Mutating a minibinder against an Amorphus phasin domain

The target is a phasin domain-containing protein from Amorphus, or possibly one domain of it. The site is a mostly helical, largely hydrophobic stretch with a short loop and a few charged side chains.

Target sequence: MTLGFDDIQKMNQQNLDHAMKSLGTASEGFQAIATELADYSKKSFEDGTAALDQVMNAPSAEKAFEAQATYMKSAYEGMVAEMTKLGELYAGMARDMQKTAQAAVKMPGA

The starting binder has 77 residues and three helices: SEELRKFILKEFVLPMADAVVAVITLYGKKNGVDPEKVREAVDFTYDIANRIAEAIDDGDDEEVDRLFDELIDYGKR

Modelled complex:
């Protein structure tokens, strides 16, 4: 009948396990978003560097302007696509976190 | 949301126009392009960028695409 040392340790272990699962779910979602942002940043830098080189090496002012205008359109389209990808990743993370929370609430014998 | 999408796209277009103008100006200075021609290209770039921002506000994706094509076609002249 005594609340003993073993009972306290078991309660602490259960709290730690719950916290670790919540951190794992959030960490996976943030990792996916961070990976996408890193990939987009690298591609944007590479594309921007190539576009700058193309503009500065253009054989005429008309070709330089055309290259820059084409890049501006391509960069805009890339931003639209990136916002869509980030939106999908965020929605997926929110759904996965909701599933984890619902599983924790649904306990046998409740 | 639609308002957030419009805000982000508008905040992207205007700084991009400034960057384009800087590159056009640098190219013109380095290559001896007529300053009047550089000024015309800069003014046109800002005019199109402002019209693109307005089209984004209107949700008119077809007009955005047409305005970008108009900008590109200016360079082909």
């Amino acid at each position: 009948m005594t609340l003993g040392f073993d009972d306290i340790q078991k309660m602490n272990q259960q709290n730690l396990d719950h916290a670790m699962k919540s951190l794992g779910t959030a960490s996976e979602g943030f990792q996916a978003i961070a990976t996408e942002l890193a990939d987009y940043s690298k591609k944007s830098f590479e594309d921007g560097t190539a576009a700058l080189d193309q503009v500065m090496n253009a054989p005429s002012a008309e070709k330089a302007f055309e290259a820059q205008a084409t890049y501006m359109k391509s960069a805009y389209e890339g931003m639209v696509a990136e916002m869509t990808k980030l939106g999908e990743l965020y929605a997926g993370m929110a759904r996965d976190m909701q599933k984890t929370a619902q599983a924790a609430v649904k306990m046998p014998g409740a | 949301s639609e308002e957030l999408r419009k805000f982000i796209l508008k905040e992207f277009v205007l700084p991009m126009a400034d960057a384009v103008v800087a590159v056009i100006t640098l190219y013109g200075k380095k290559n001896g392009v007529d300053p009047e021609k550089v000024r015309e290209a800069v003014d046109f770039t800002y005019d199109i960028a402002n019209r693109i921002a307005e089209a984004i506000d209107d949700g008119d994706d077809e007009e955005v695409d047409r305005l970008f094509d108009e900008l590109i076609d200016y360079g082909k002249r």

Nothing here is measured in a lab: the structures are predicted, and every effect is called from those predictions. Each mutant is compared with the parent, the best design so far. Mutated positions always belong to the binder, and the residues they touch belong to the target.

The first mutant is Y27->W + K30->R + F44->G. Y27, on the first helix, rests against target V55, M56, S60, A61 and A64 and hydrogen-bonds to the loop backbone at A58 and S60. K30 grazes target M56, and F44 grazes F65. The modelled complex shows severely impaired binding, with no reliable pose. Tryptophan lacks tyrosine's hydroxyl, and glycine may destabilize the second helix.

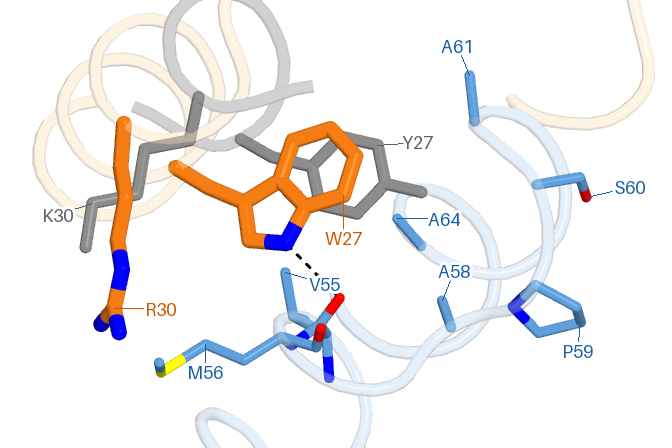
Y27->W and K30->R near target V55, M56 and the A58–S60 loop, with old side chains gray, new ones orange and target residues blue. Dashes in these pictures mark polar contacts in a single prediction; the text follows the consensus of the predictions, so the two can differ.

Next comes V20->Y + Y27->M + I72->L. Besides the loop-binding tyrosine, this changes V20, against target Q68 and M72, and third-helix I72, against A69, T70 and K73. Summed up briefly, the prediction is much worse. No convincing complex emerges. Methionine cannot replace the hydroxyl's hydrogen bonds, and a ring may crowd position 20.

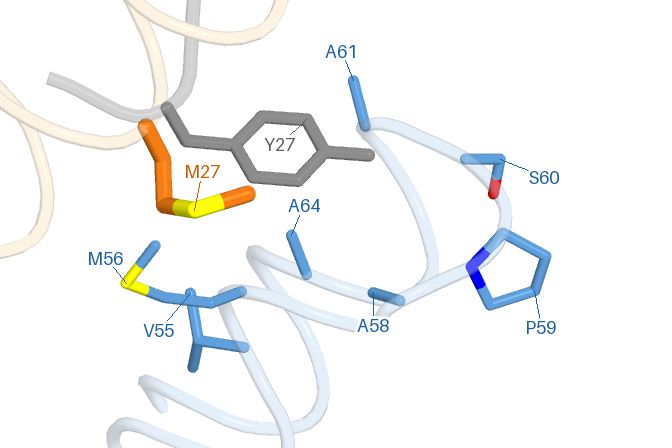
Y27->M beside target V55, M56, A58, S60 and A61.

In I56->L + V64->W + D69->W, the original I56 and V64 both touch target Y76 from different helices, while D69 forms a salt bridge with K73. As modelled, the mutations appear to impair binding badly, and the placement is uncertain. Two tryptophans may be too bulky here, and one removes a charge partner for the lysine.

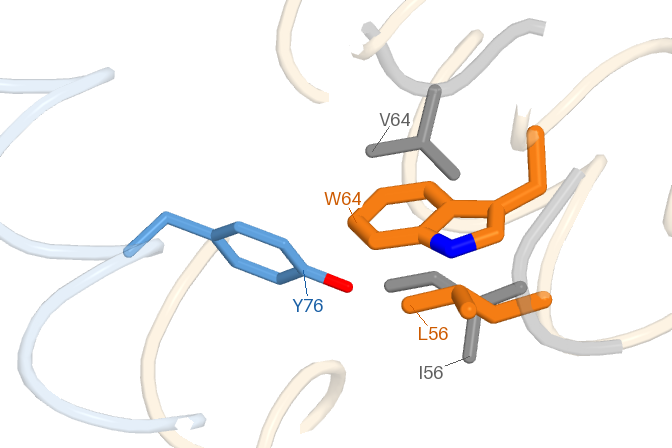
V64->W and I56->L around target Y76, overlaid on the parent's pose.

Y27->M + I72->Q + G75->H revisits positions 27 and 72 and changes a glycine that just brushes target E62, F65 and E66. Against the parent, its predicted binding is judged far worse, again without a dependable pose. Losing Y27 is a recurring suspect, though never an isolated one.

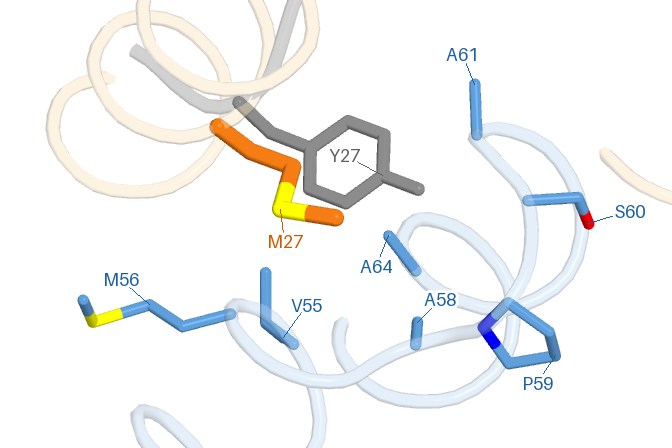
Y27->M next to target V55, M56 and the A58–S60 loop.

L26->A + K29->R + E62->D alters a leucine lying on target M56 and two residues with no lasting target contact. One would expect this mutant to bind more weakly than the parent. Its pose is unresolved, but the other two swaps conserve charge, so alanine's shorter reach toward the methionine is the likeliest cause.

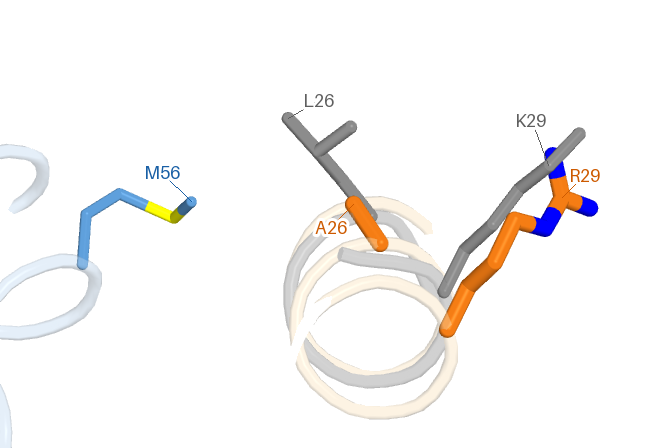
L26->A and K29->R, with target M56.

F12->Y + V64->A + F68->L changes the binder residues around target Y76. All three touch it, with F12 also meeting A75 and M79, and F68 meeting M72 and K73. The complex shows greatly reduced predicted binding and no trustworthy arrangement. Shrinking two side chains and adding a hydroxyl to another could loosen this hydrophobic cluster.

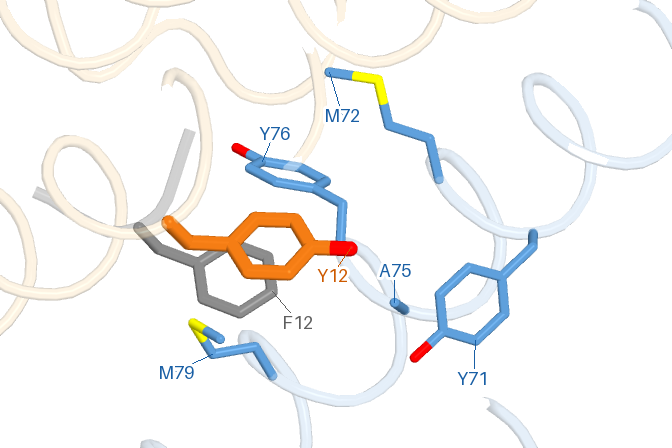
F12->Y among target Y71, M72, A75, Y76 and M79.

In I8->Y + V33->Y + D65->W, I8 starts on target M83 and loop residue V33 on A61. D65 pairs with target K73, close to the like-charged E77. The short version of this prediction is far worse. With no credible pose, one can only suspect that the large rings fit poorly or that the salt bridge is missed.

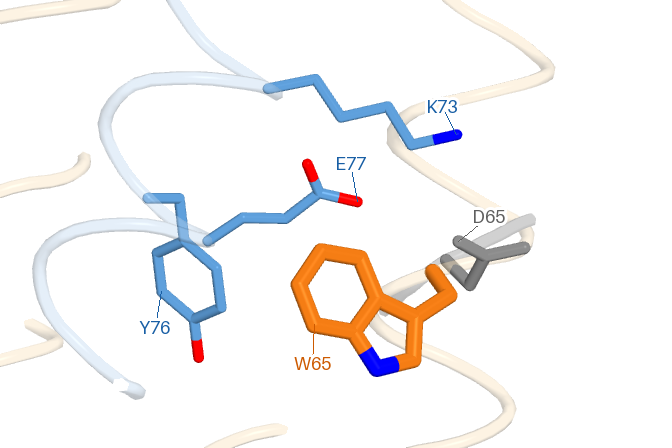
D65->W near target K73, Y76 and E77.

R5->F + V13->W + V23->L runs along the first helix, where R5 touches target M83, V13 touches Y76, and V23 meets L52, V55 and Q68. In the model these mutations appear to enhance binding, so this mutant becomes the parent. F5 stays on target M83, W13 spans M72 and Y76, and L23 trades Q68 for M56. Aromatic rings plausibly suit this methionine-rich surface, though the credit cannot be divided. Elsewhere, binder M16, I24 and T45 gain target M79, Q68 and M72, respectively, while F12 leaves A75 and Y76, and D65 loses its salt bridge.

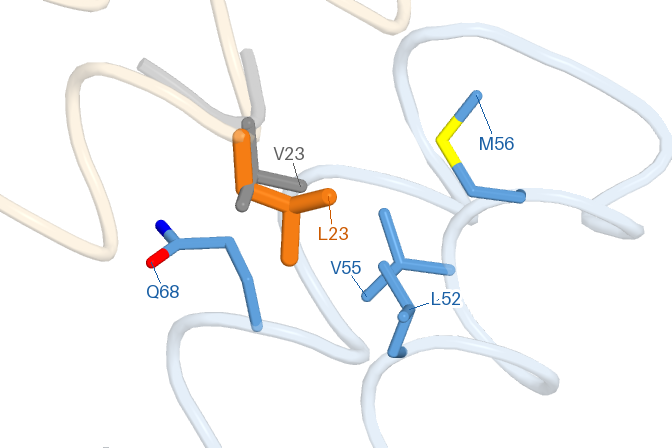
V23->L among target L52, V55, M56 and Q68.

F12->L + F68->I + K76->R replaces the ring now on target M79, the ring across M72, K73 and Y76, and a lysine against E66. Compared with the new parent, its computed binding is rated far worse. No firm pose appears, perhaps because smaller aliphatic side chains cover less surface than the phenylalanines.

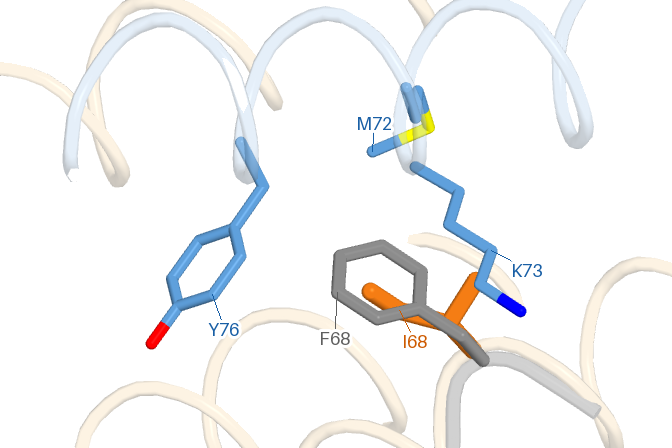
F68->I by target M72, K73 and Y76, superimposed on the parent's pose.

F12->Q + F68->W + I72->T changes the same two rings, along with the isoleucine on target A69 and T70. This mutant is expected to hold the target less tightly. Q12 and W68 keep their positions' partners, but T72 makes no stable contact, and binder L23 slips off target M56. The smaller, more polar residues at 12 and 72 probably give up hydrophobic burial.

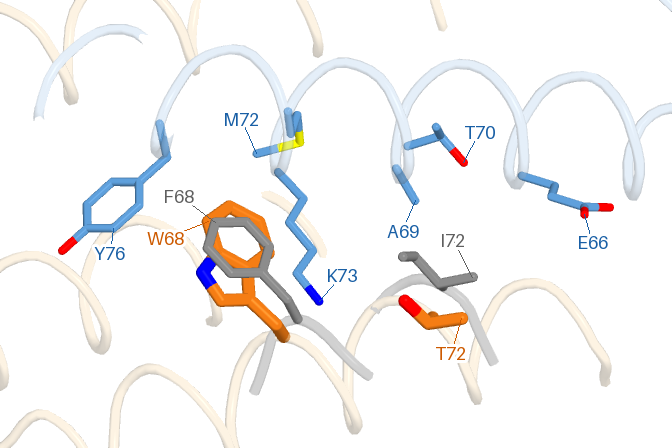
F68->W and I72->T facing target A69, T70, M72, K73 and Y76.

Y27->T + F44->Y + V64->R takes in the tyrosine at the target's loop, the ring skimming F65 and the valine on Y76. Following these mutations, modelled binding drops sharply and the docking becomes uncertain. Threonine is probably too short to reach the loop, and arginine brings charge into a hydrophobic spot.

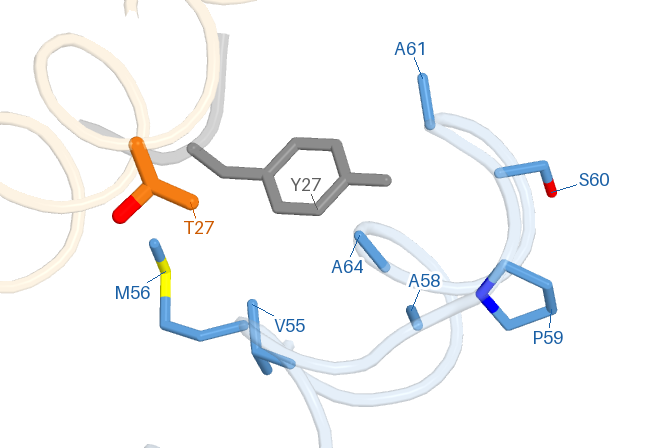
Y27->T near target V55, M56 and the A58–S60 loop, placed on the parent's pose.

Next is F12->I + D69->N + L71->N + K76->R. F12 sits on target M79, D69 lightly touches K73, L71 covers F65, A69 and M72, and K76 meets E66. Put simply, the forecast is much worse. I12 keeps target M79, N69 hydrogen-bonds to K73, R76 forms a salt bridge with E66, and F44 gains F65. However, N71 only grazes A69, and binder L23 loses L52, V55 and M56. The new polar contacts apparently cannot repay the lost hydrophobic packing.

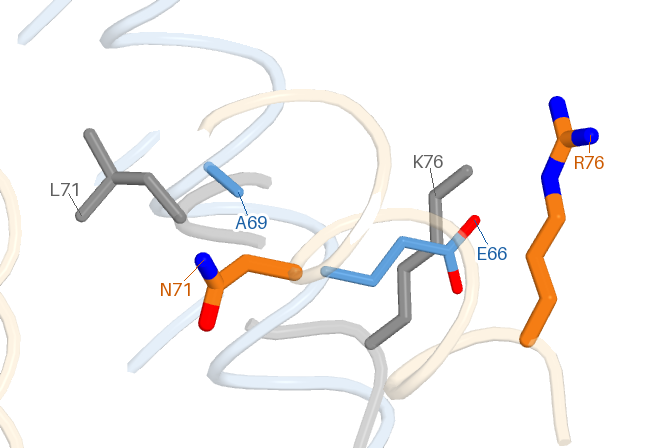
L71->N and K76->R with target A69 and E66, the old binder overlaid on the new pose.

F5->E + L26->Q + V64->Q + L71->Y changes hydrophobic residues resting on target M83, M56, Y76 and the F65–A69–M72 patch, respectively. The modelled effect is to weaken binding. Q26 stays on target M56, Q64 hydrogen-bonds to Y76, and Y71 adds a hydrogen bond to Q68. But E5 hardly reaches M83, and binder L9, V20 and F68 lose M83, Q68 and M72, respectively. Again, hydrogen bonds seem a poor trade for nonpolar contact.

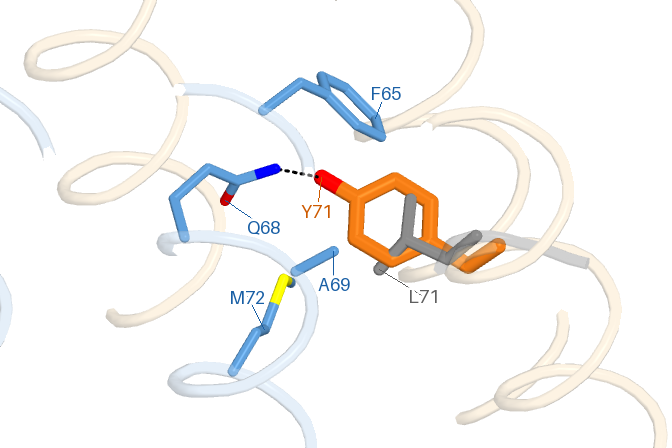
L71->Y against target F65, Q68, A69 and M72.

F5->L + W13->K + M16->V alters first-helix residues that together cover target M72, Y76, M79 and M83. Its predicted binding comes out far below the parent's, with no settled pose. All three side chains shrink and one becomes charged, likely leaving this hydrophobic surface poorly covered.

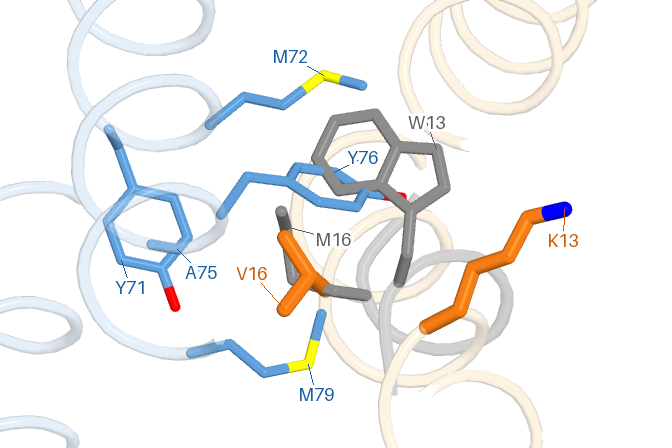
M16->V and W13->K by target Y71, M72, Y76 and M79.

In E11->K + V20->S + L23->V + D65->E, the parent's E11 and D65 have no persistent target contact. V20 touches target Q68 and M72, and L23 touches L52, V55 and M56. One would expect this mutant to bind more tightly, and it becomes the parent. S20 keeps both neighbors and hydrogen-bonds to target Q68, while the restored V23 trades M56 back for Q68. The longer E65 reaches target K73 for a salt bridge, despite nearby E77, and K11 stays clear of the target. These polar contacts may help because they cost little packing, though none is tested alone.

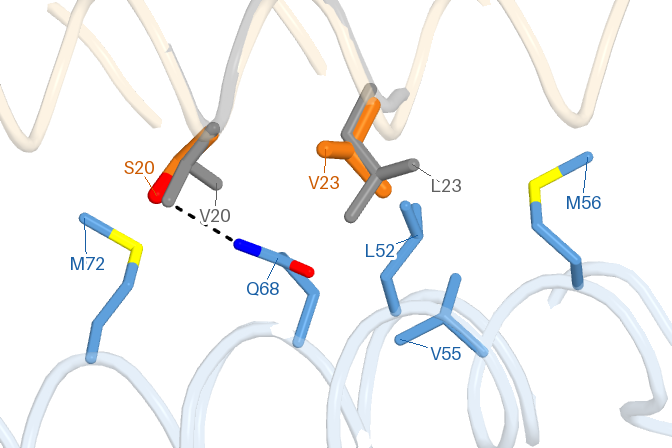
L23->V and V20->S facing target L52, V55, M56, Q68 and M72.

F5->Y + F12->L + M16->W + F68->L changes F5 on target V80 and M83, F12 on M79, M16 on Y71 and M79, and F68 on M72, K73 and Y76. The resulting complex shows weaker predicted binding. L12 keeps target M79 and W16 adds A75, but Y5 loses V80 and L68 loses M72, losses that may outweigh the gain.

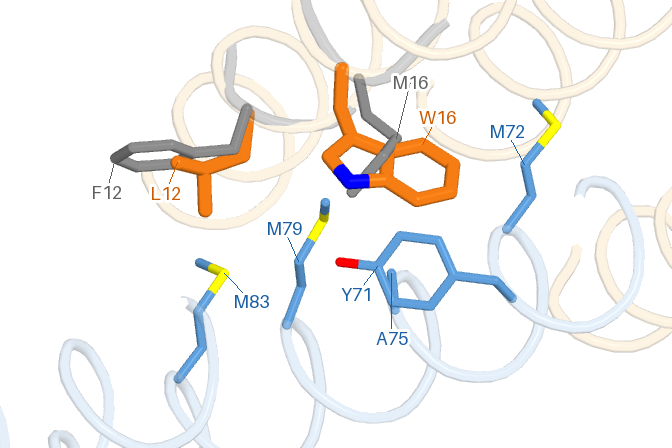
M16->W and F12->L near target Y71, A75, M79 and M83.

The best design overall carries R5->F + E11->K + V13->W + V20->S + D65->E, with position 23 back at valine. It is predicted to bind far better than the start, with a confidently modelled interface.

Final sequence: SEELFKFILKKFWLPMADASVAVITLYGKKNGVDPEKVREAVDFTYDIANRIAEAIDDGDDEEVERLFDELIDYGKR

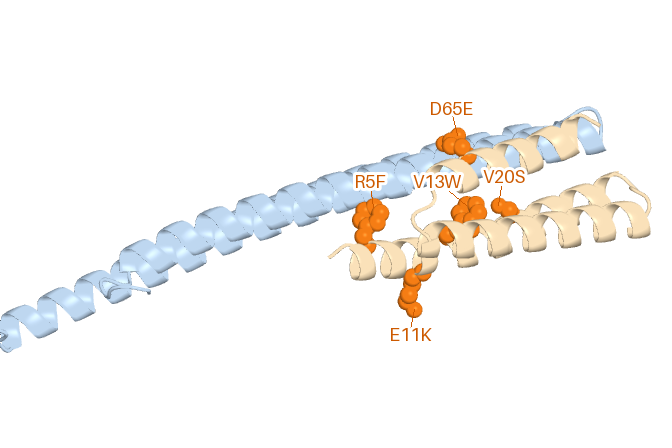
The final complex, with the target pale blue, the binder pale orange and side chains changed from the start as orange spheres.

The predictions favor broad hydrophobic coverage of this target, though the grouped mutations make each position's preference an inference. Binder F5, I8, L9, F12, W13 and M16 cover the target from Y71 to M83, with rings favored at 5, 12 and 13. Compact V64 and aromatic F68 meet target Y76, L71 and I72 lie over A69, and V23 and L26 cover L52, V55 and M56. At the target's loop, the predictions favor Y27, which supplies both a ring and a hydroxyl.

Polar groups look most useful where they meet a partner without displacing packing: a small serine at 20 for target Q68, and acids at 65 and 69 for K73. The predictions argue against replacing Y27, F12 or F68, putting large rings at 20, 64 or 65, and giving up hydrophobic contact just to gain a hydrogen bond or salt bridge.